# A minibinder against a GFA family protein from Saccharospirillaceae

The surface that the binder covered on its target, a GFA family protein from Saccharospirillaceae, was a patch of β-strands bordered by loops and helical segments. Much of it was polar or charged, with cysteines and small nonpolar side chains scattered between. The binder was a 63-residue miniprotein that met this surface with three helices and nearby loop residues.

Target sequence: MHNGNCLCGQVSYELNAEPDRIDLCHCSVCRKAHGSVLSAGASVPAGAFNILTGEALLHYFESSPGKRRYFCRNCGTHLFARTTANPDVVRLRVATLNTDLTHPVVKTLHLDSAPHWFADTVQYQVPPA

Starting binder sequence: MSKEEYIEILENLKEEFEKNKDSDEAEKIREEALKVMKEMKKDNPDDDELKKLLIEVDIQIFS

Predicted starting complex, target first:
């Protein structure tokens, strides 16, 4: 059983599943959407993911036709995304969890799209693709 | 279109995405991938192997 929330705390959720894989994506869309060098995401069953509070504060940006990236309109925190062709899955932004995941496999996506100042100076081992 | 043809098309789109992800071509590849994913889901709604492929494409191309 996992839970998470946005920065301001008004949007909260629970996750009744244990993700076994996290993807660290460095593509430019993920970097811009999160204002960060990467996005950390996990695919979870839609039926295991429930918004507990603040549903009215959820807005989305449709970054590609059929891809919606949801965020709290009060504080800007991105919480999850959905792709219309894959309705049974939610792409959870796992950095918003309050609870630790149990030893997931961590994969790196699109590392060659990372900013060179990040990739050239990383002090930690980059998880494999 | 057959199951095998859907798999081949989507695997090729994943490869093309890797080559073009930082260019204007990336969005065209995403649009094609979404179209093919929708058609595949419609034609094969209960196929577990193809459901897994949908997740893999979603992760790699749409993350």
């Amino acid at each position: 059983m996992h839970n998470g929330n946005c920065l301001c705390g008004q949007v909260s959720y629970e996750l009744n599943a244990e993700p076994d894989r996290i993807d660290l994506c460095h593509c430019s869309v993920c970097r811009k959407a999160h204002g960060s060098v990467l996005s950390a995401g996990a695919s979870v069953p839609a039926g295991a993911f429930n918004i507990l509070t603040g549903e009215a504060l959820l807005h989305y940006f449709e970054s590609s036709p059929g891809k919606r990236r949801y965020f709290c309109r009060n504080c800007g925190t991105h919480l999850f995304a959905r792709t219309t062709a894959n309705p049974d899955v939610v792409r959870l932004r796992v950095a918003t969890l309050n609870t630790d995941l149990t030893h997931p496999v961590v994969k790196t996506l699109h590392l060659d799209s990372a900013p060179h100042w990040f990739a050239d100076t990383v002090q930690y081992q980059v998880p494999p693709a | 279109m057959s199951k095998e043809e859907y798999i081949e098309i989507l695997e090729n789109l994943k490869e093309e995405f890797e080559k073009n992800k930082d260019s204007d071509e990336a969005e065209k590849i995403r649009e094609e991938a979404l179209k093919v994913m929708k058609e595949m889901k419609k034609d094969n709604p209960d196929d577990d192997e193809l459901k897994k492929l949908l997740i893999e494409v979603d992760i790699q191309i749409f993350s």

All structures and binding effects described here came from computation rather than measurement. Each variant was built on, and compared with, the best design so far, called the reference.

## Variant 1: Lys41Ala

Lys41Ala was expected to weaken binding greatly. In the starting design, Lys41 on the binder's second helix formed a salt bridge with target Asp88. Alanine has neither the charge nor the reach for that pairing, and the variant could not be placed on the target with confidence. The salt bridge was therefore probably an important anchor.

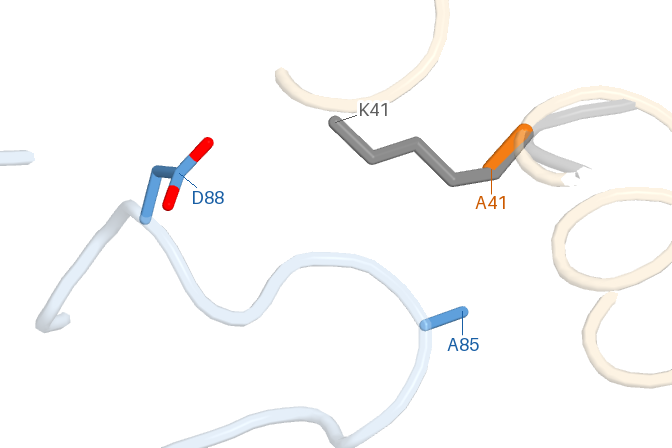
Lys41Ala is laid onto the reference pose near target Ala85 and Asp88, with the old side chain gray, the new one orange and the target's residues blue. Here and below, any dashes link polar atoms that lie close in one sampled model; the text counts only contacts that most of the models share.

## Variant 2: Glu31Val and Ile55Thr

For Glu31Val with Ile55Thr, the model expected binding to rise. On helix 2, Val31 rested against target Pro65, as the glutamate had. On helix 3, Ile55 had lain against target Val89, whereas Thr55 hydrogen-bonded to target Asn86. Elsewhere, binder Ile59 and Ser63 gained contacts with target Arg91, while binder Lys38 drew away from target Ala85.

Valine plausibly suited the nonpolar proline ring, and threonine's hydroxyl the asparagine amide, but neither change was tested alone. Both were carried forward in the new reference.

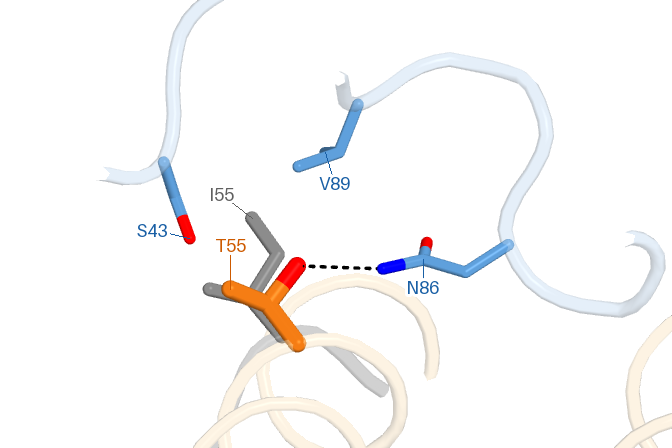
Ile55Thr is shown with target Ser43, Asn86 and Val89.

## Variant 3: Lys38Tyr

When Lys38Tyr was introduced, the predicted complex was far weaker. Lys38, on helix 2, had only grazed target Ala85, and the tyrosine variant had no reliable placement. Losing so slight a contact hardly explained the result. The rigid ring may have fitted poorly beside the target loop, where a flexible lysine could bend away.

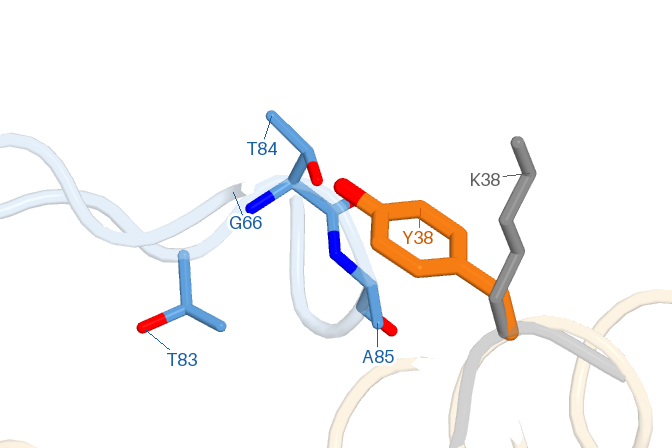
Lys38Tyr is laid onto the reference pose beside target Gly66, Thr83, Thr84 and Ala85.

## Variant 4: Glu27Met

With Glu27Met, the binder was predicted to bind about as well as the reference. Glu27, on helix 2, had hydrogen-bonded to target Ser64, and methionine leaned against that serine instead. Binder Arg30 also met Ser64, while the binder's last residue lost its hydrogen bonds to target Arg91. The gains and losses apparently balanced, and the change was not kept.

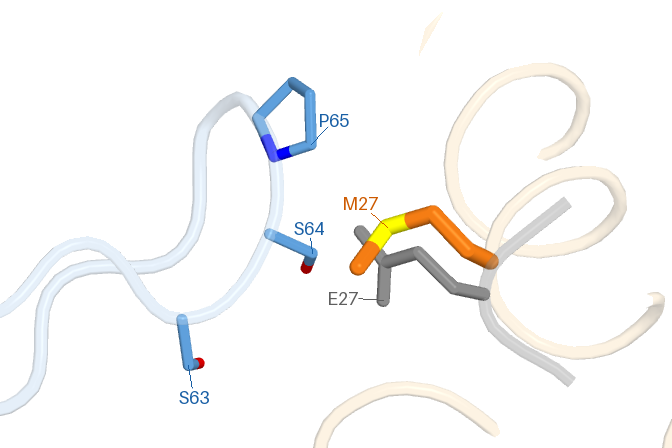
Glu27Met is shown with target Ser63, Ser64 and Pro65.

## Variant 5: Glu56Lys

The computed outcome of Glu56Lys was a less stable complex. Glu56, on helix 3, had formed a salt bridge with target Arg21, whereas lysine found no lasting partner. Reversing the charge removed an attraction and may have added repulsion from the arginine. The glutamate stayed.

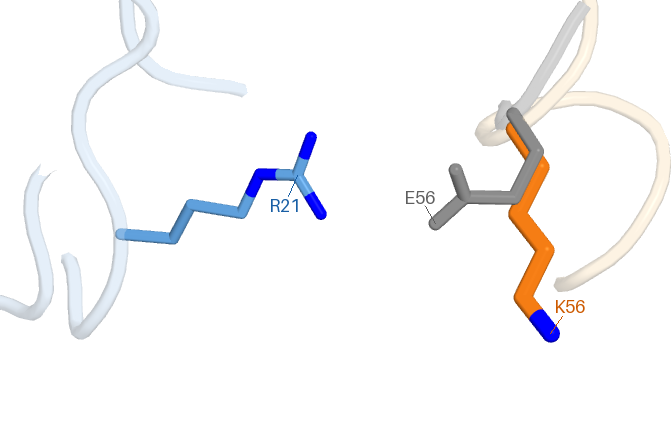
Glu56Lys is shown with target Arg21.

## Variant 6: Asp58Pro and Gln60Asn

Asp58Pro and Gln60Asn together were expected to weaken binding severely. On helix 3, Asp58 had made a salt bridge with target Lys67 and hydrogen bonds to target Thr83 and Asn86, while Gln60 had a backbone hydrogen bond with target His110. No dependable bound arrangement emerged for the variant.

Proline cannot replace a carboxylate's bonds and tends to disrupt helices, which made it the likelier cause, although this pair did not separate the two effects.

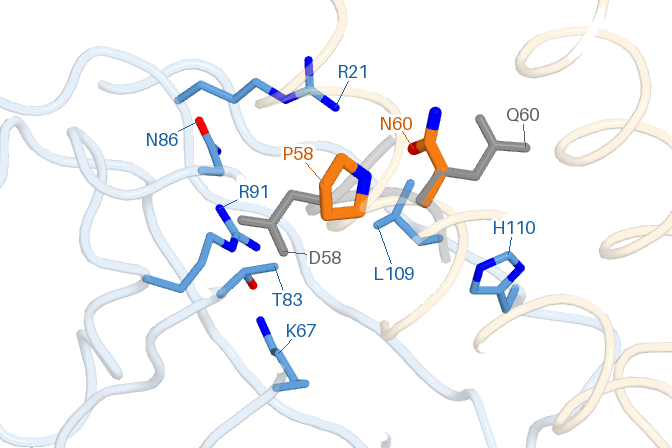
Asp58Pro and Gln60Asn are laid onto the reference pose among target residues including Lys67, Thr83, Asn86 and His110.

## Variant 7: Glu18Pro and Glu27Asp

For Glu18Pro with Glu27Asp, the model expected binding to fall. Glu18, on helix 1, had hydrogen-bonded to target His110, but proline kept no consistent contact. The shorter Asp27 only brushed target Ser64 and Pro65, without the glutamate's hydrogen bond. Binder Asp58 also lost its salt bridge to target Lys67. A disturbed first helix, reduced reach from the second, or both could have been responsible.

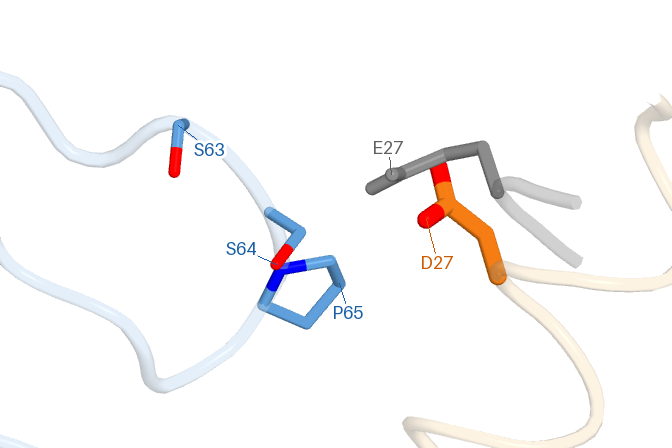
Glu27Asp, one change of the pair, is shown with target Ser63, Ser64 and Pro65.

## Variant 8: Met37Tyr

When Met37Tyr was introduced, the modelled complex became much weaker. Met37, on helix 2, had sat against target Ala85. Tyrosine kept that contact and reached target Thr83 too, but binder Lys41 lost its salt bridge to target Asp88, and binder Asp58 its hydrogen bond to target Asn86. The bulky ring seemed to gain packing at the expense of more valuable polar contacts nearby.

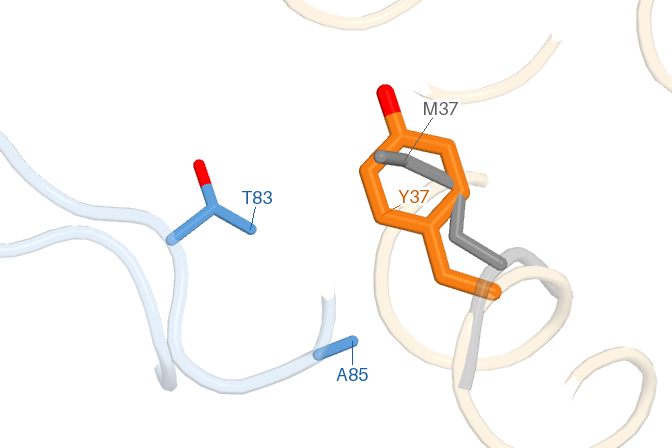
Met37Tyr is shown with target Thr83 and Ala85.

## Variant 9: Ser63Arg

With Ser63Arg, the binder was predicted to hold the target far more loosely. Its C-terminal Ser63 had nestled against target Cys25, made backbone hydrogen bonds with target Lys67, Arg91 and Arg93, and bonded to Arg91 through its side chain. Arginine added contact with target Cys27 but gave up the bonds to Arg91.

Farther away, binder Glu18 and Glu27 lost their hydrogen bonds to the target. A long, positive side chain probably suited this already basic site poorly and shifted the binder.

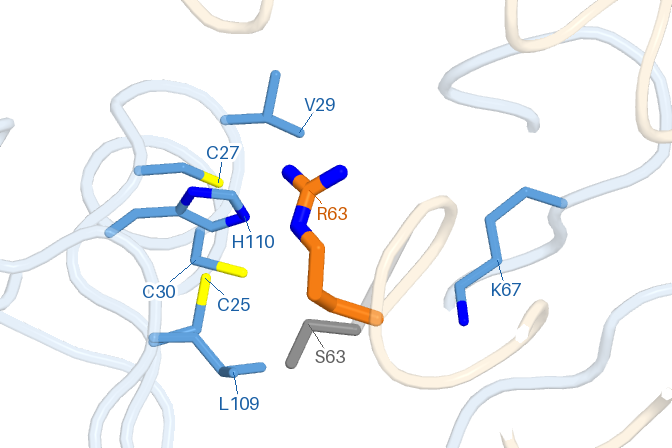
Binder Ser63Arg is shown with target residues including Cys25, Cys27, Cys30 and Lys67.

## Variant 10: Glu27Asp

The computed outcome of Glu27Asp alone was a greatly destabilized complex. Where binder Glu27 had hydrogen-bonded to target Ser64, the aspartate variant gave no trustworthy structure to inspect. Loss of that bond was not a sufficient explanation, since methionine had been tolerated. Length or helix preference may have mattered, as glutamate and methionine exceed aspartate in both. The contacts did not explain why the penalty had been smaller alongside Glu18Pro.

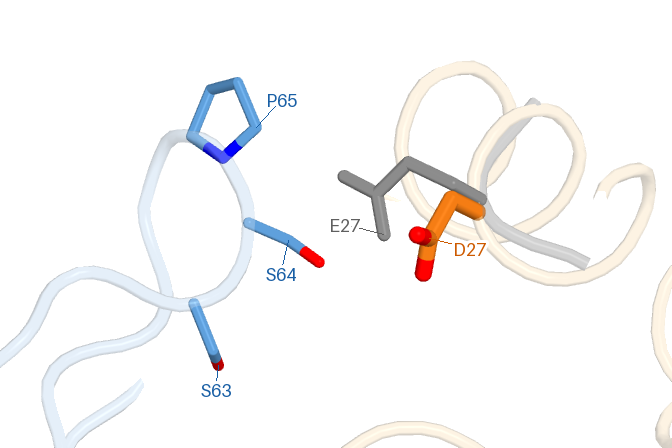
Glu27Asp is laid onto the reference pose beside target Ser63, Ser64 and Pro65.

## Variant 11: Asp58Tyr

Asp58Tyr was expected to weaken binding sharply. The binder's small, negative Asp58 had linked target Lys67, Thr83 and Asn86, and with tyrosine there the model settled on no convincing complex. Because this change stood alone and involved no proline, it suggested more directly that the aspartate's charge, size or both were needed.

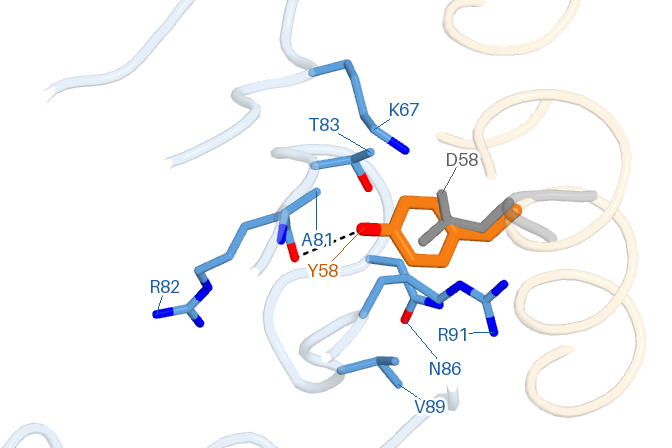
Asp58Tyr is laid onto the reference pose among target residues including Lys67, Thr83, Asn86 and Arg91.

## Variant 12: Leu34Asp

For Leu34Asp, the model expected binding to hold roughly steady. Leu34, on helix 2, had rested on target Ser64, whereas aspartate only skimmed target Pro65, Gly66, Thr84 and Ala85. Binder Lys38 gained a hydrogen bond to Thr84 and contact with Ala85, perhaps offsetting the bonds lost between the binder's C-terminus and target Arg91. Leucine thus appeared replaceable, though the aspartate was not adopted.

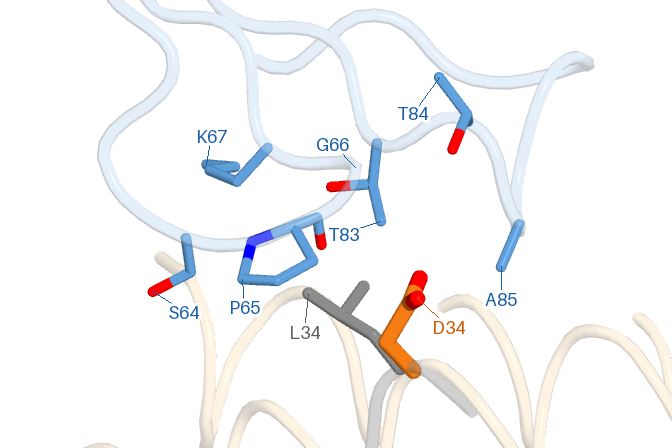
Leu34Asp is shown with target Ser64 to Lys67 and Thr83 to Ala85.

## Variant 13: Arg30Thr and Lys38Leu

When Arg30Thr and Lys38Leu were introduced on helix 2, the predicted complex was weaker. Arg30 had lightly touched target Val29 and Ser64, and threonine kept only the glancing contact with Ser64. Leu38 sat more firmly against target Ala85 than lysine had. However, binder Glu27 lost its hydrogen bond to Ser64, and the binder's C-terminus lost its backbone bond with target Arg91. These losses may have outweighed the added packing, but neither change could be singled out.

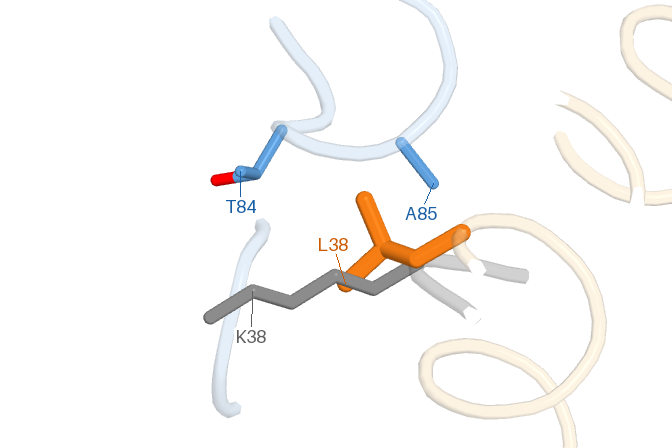
Lys38Leu is shown with target Thr84 and Ala85.

## Variant 14: Ser63Asn

With Ser63Asn, the binder was predicted to bind much like the reference. The terminal asparagine preserved serine's contacts with target Cys25, Arg91 and Arg93, touched target Cys30 and hydrogen-bonded to target Ser39. The backbone bond with target Lys67 disappeared, as did the bond from binder Asp58 to target Asn86. A compact, neutral polar residue seemed acceptable where arginine had not been, but it offered no clear advantage and serine was retained.

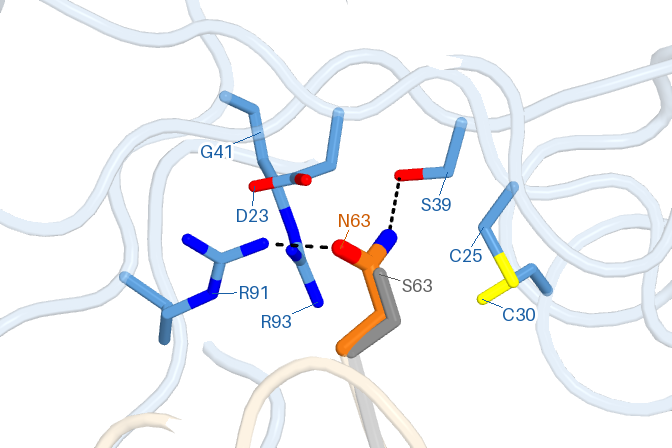
Binder Ser63Asn is shown with target residues including Cys25, Cys30, Ser39, Arg91 and Arg93.

## Variant 15: Leu34Met

The computed outcome of Leu34Met was a more stable complex. In place of leucine's contact with target Ser64, methionine stretched from helix 2 to target Pro65, Gly66, Thr83 and Ala85. Binder Arg30 and Lys38 also settled against target Ser64 and Ala85, respectively, although binder Ser63 lost its side-chain bond to target Arg91.

The flexible, unbranched methionine probably filled the space between the two target loops better than leucine or aspartate had. This variant became the reference.

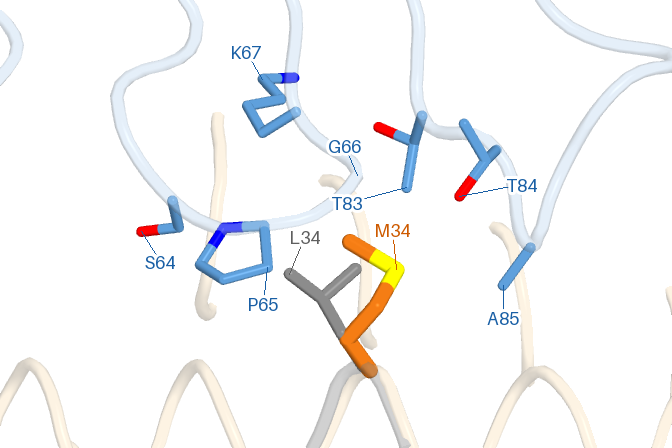
Leu34Met is shown with target Ser64 to Lys67 and Thr83 to Ala85.

## Variant 16: Lys21Val

Lys21Val was expected to improve binding. Lys21, in the loop after the binder's first helix, had lain against target His110 and formed a salt bridge with target Asp112. Valine gave up the salt bridge, kept the histidine contact and added one with target Cys27. Its neighbor, binder Asp22, gained packing and hydrogen bonds with target Ser28.

The compact nonpolar side chain may have let the loop sit closer, more than repaying the lost charge pair. The change was carried forward.

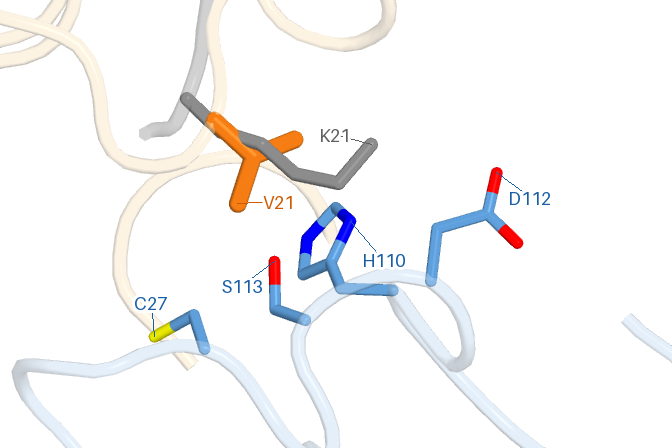
Lys21Val is shown with target Cys27, His110, Asp112 and Ser113.

## The resulting design

The best design combined Glu31Val, Ile55Thr, Leu34Met and Lys21Val. It was predicted to bind far better than the starting design, and its interface was modelled with confidence.

Final binder sequence: MSKEEYIEILENLKEEFEKNVDSDEAEKIRVEAMKVMKEMKKDNPDDDELKKLLTEVDIQIFS

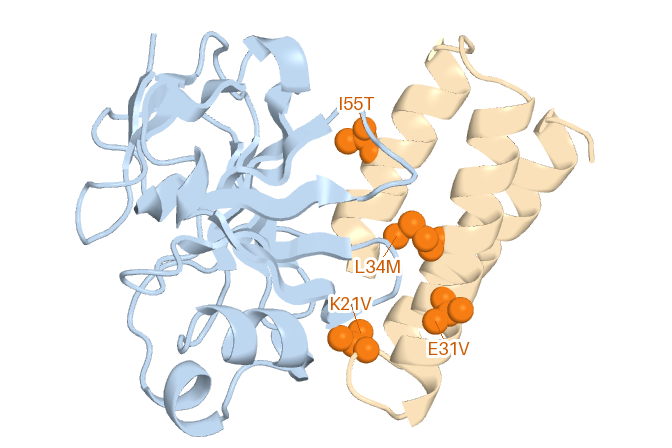
The whole final complex is shown with the target pale blue, the binder pale orange and the side chains that differ from the start as orange spheres.

## What this target wanted from a binder

The predictions favored keeping the charged anchors: binder Asp58 against target Lys67, Thr83 and Asn86, binder Lys41 opposite target Asp88, and binder Glu56 near target Arg21. They also favored a small, neutral polar residue at binder position 63, where backbone hydrogen bonds engaged target Arg91 and Arg93.

Around those anchors, they preferred nonpolar side chains that fitted the local shape. These were a flexible methionine at binder position 34, between two target loops, and a compact valine at position 21, beside target Cys27 and His110. Binder Val31 and Thr55, facing target Pro65 and Asn86, were favored as a pair. Binder position 27 accepted a long side chain, either glutamate or methionine.

The predictions argued against tyrosine at binder positions 37, 38 and 58, alanine at 41, aspartate at 27, lysine at 56 and arginine at 63. Helical prolines and the Thr30 and Leu38 combination also fared poorly, though each was seen only in a paired change. Overall, the model favored added packing when it left the main polar anchors in place.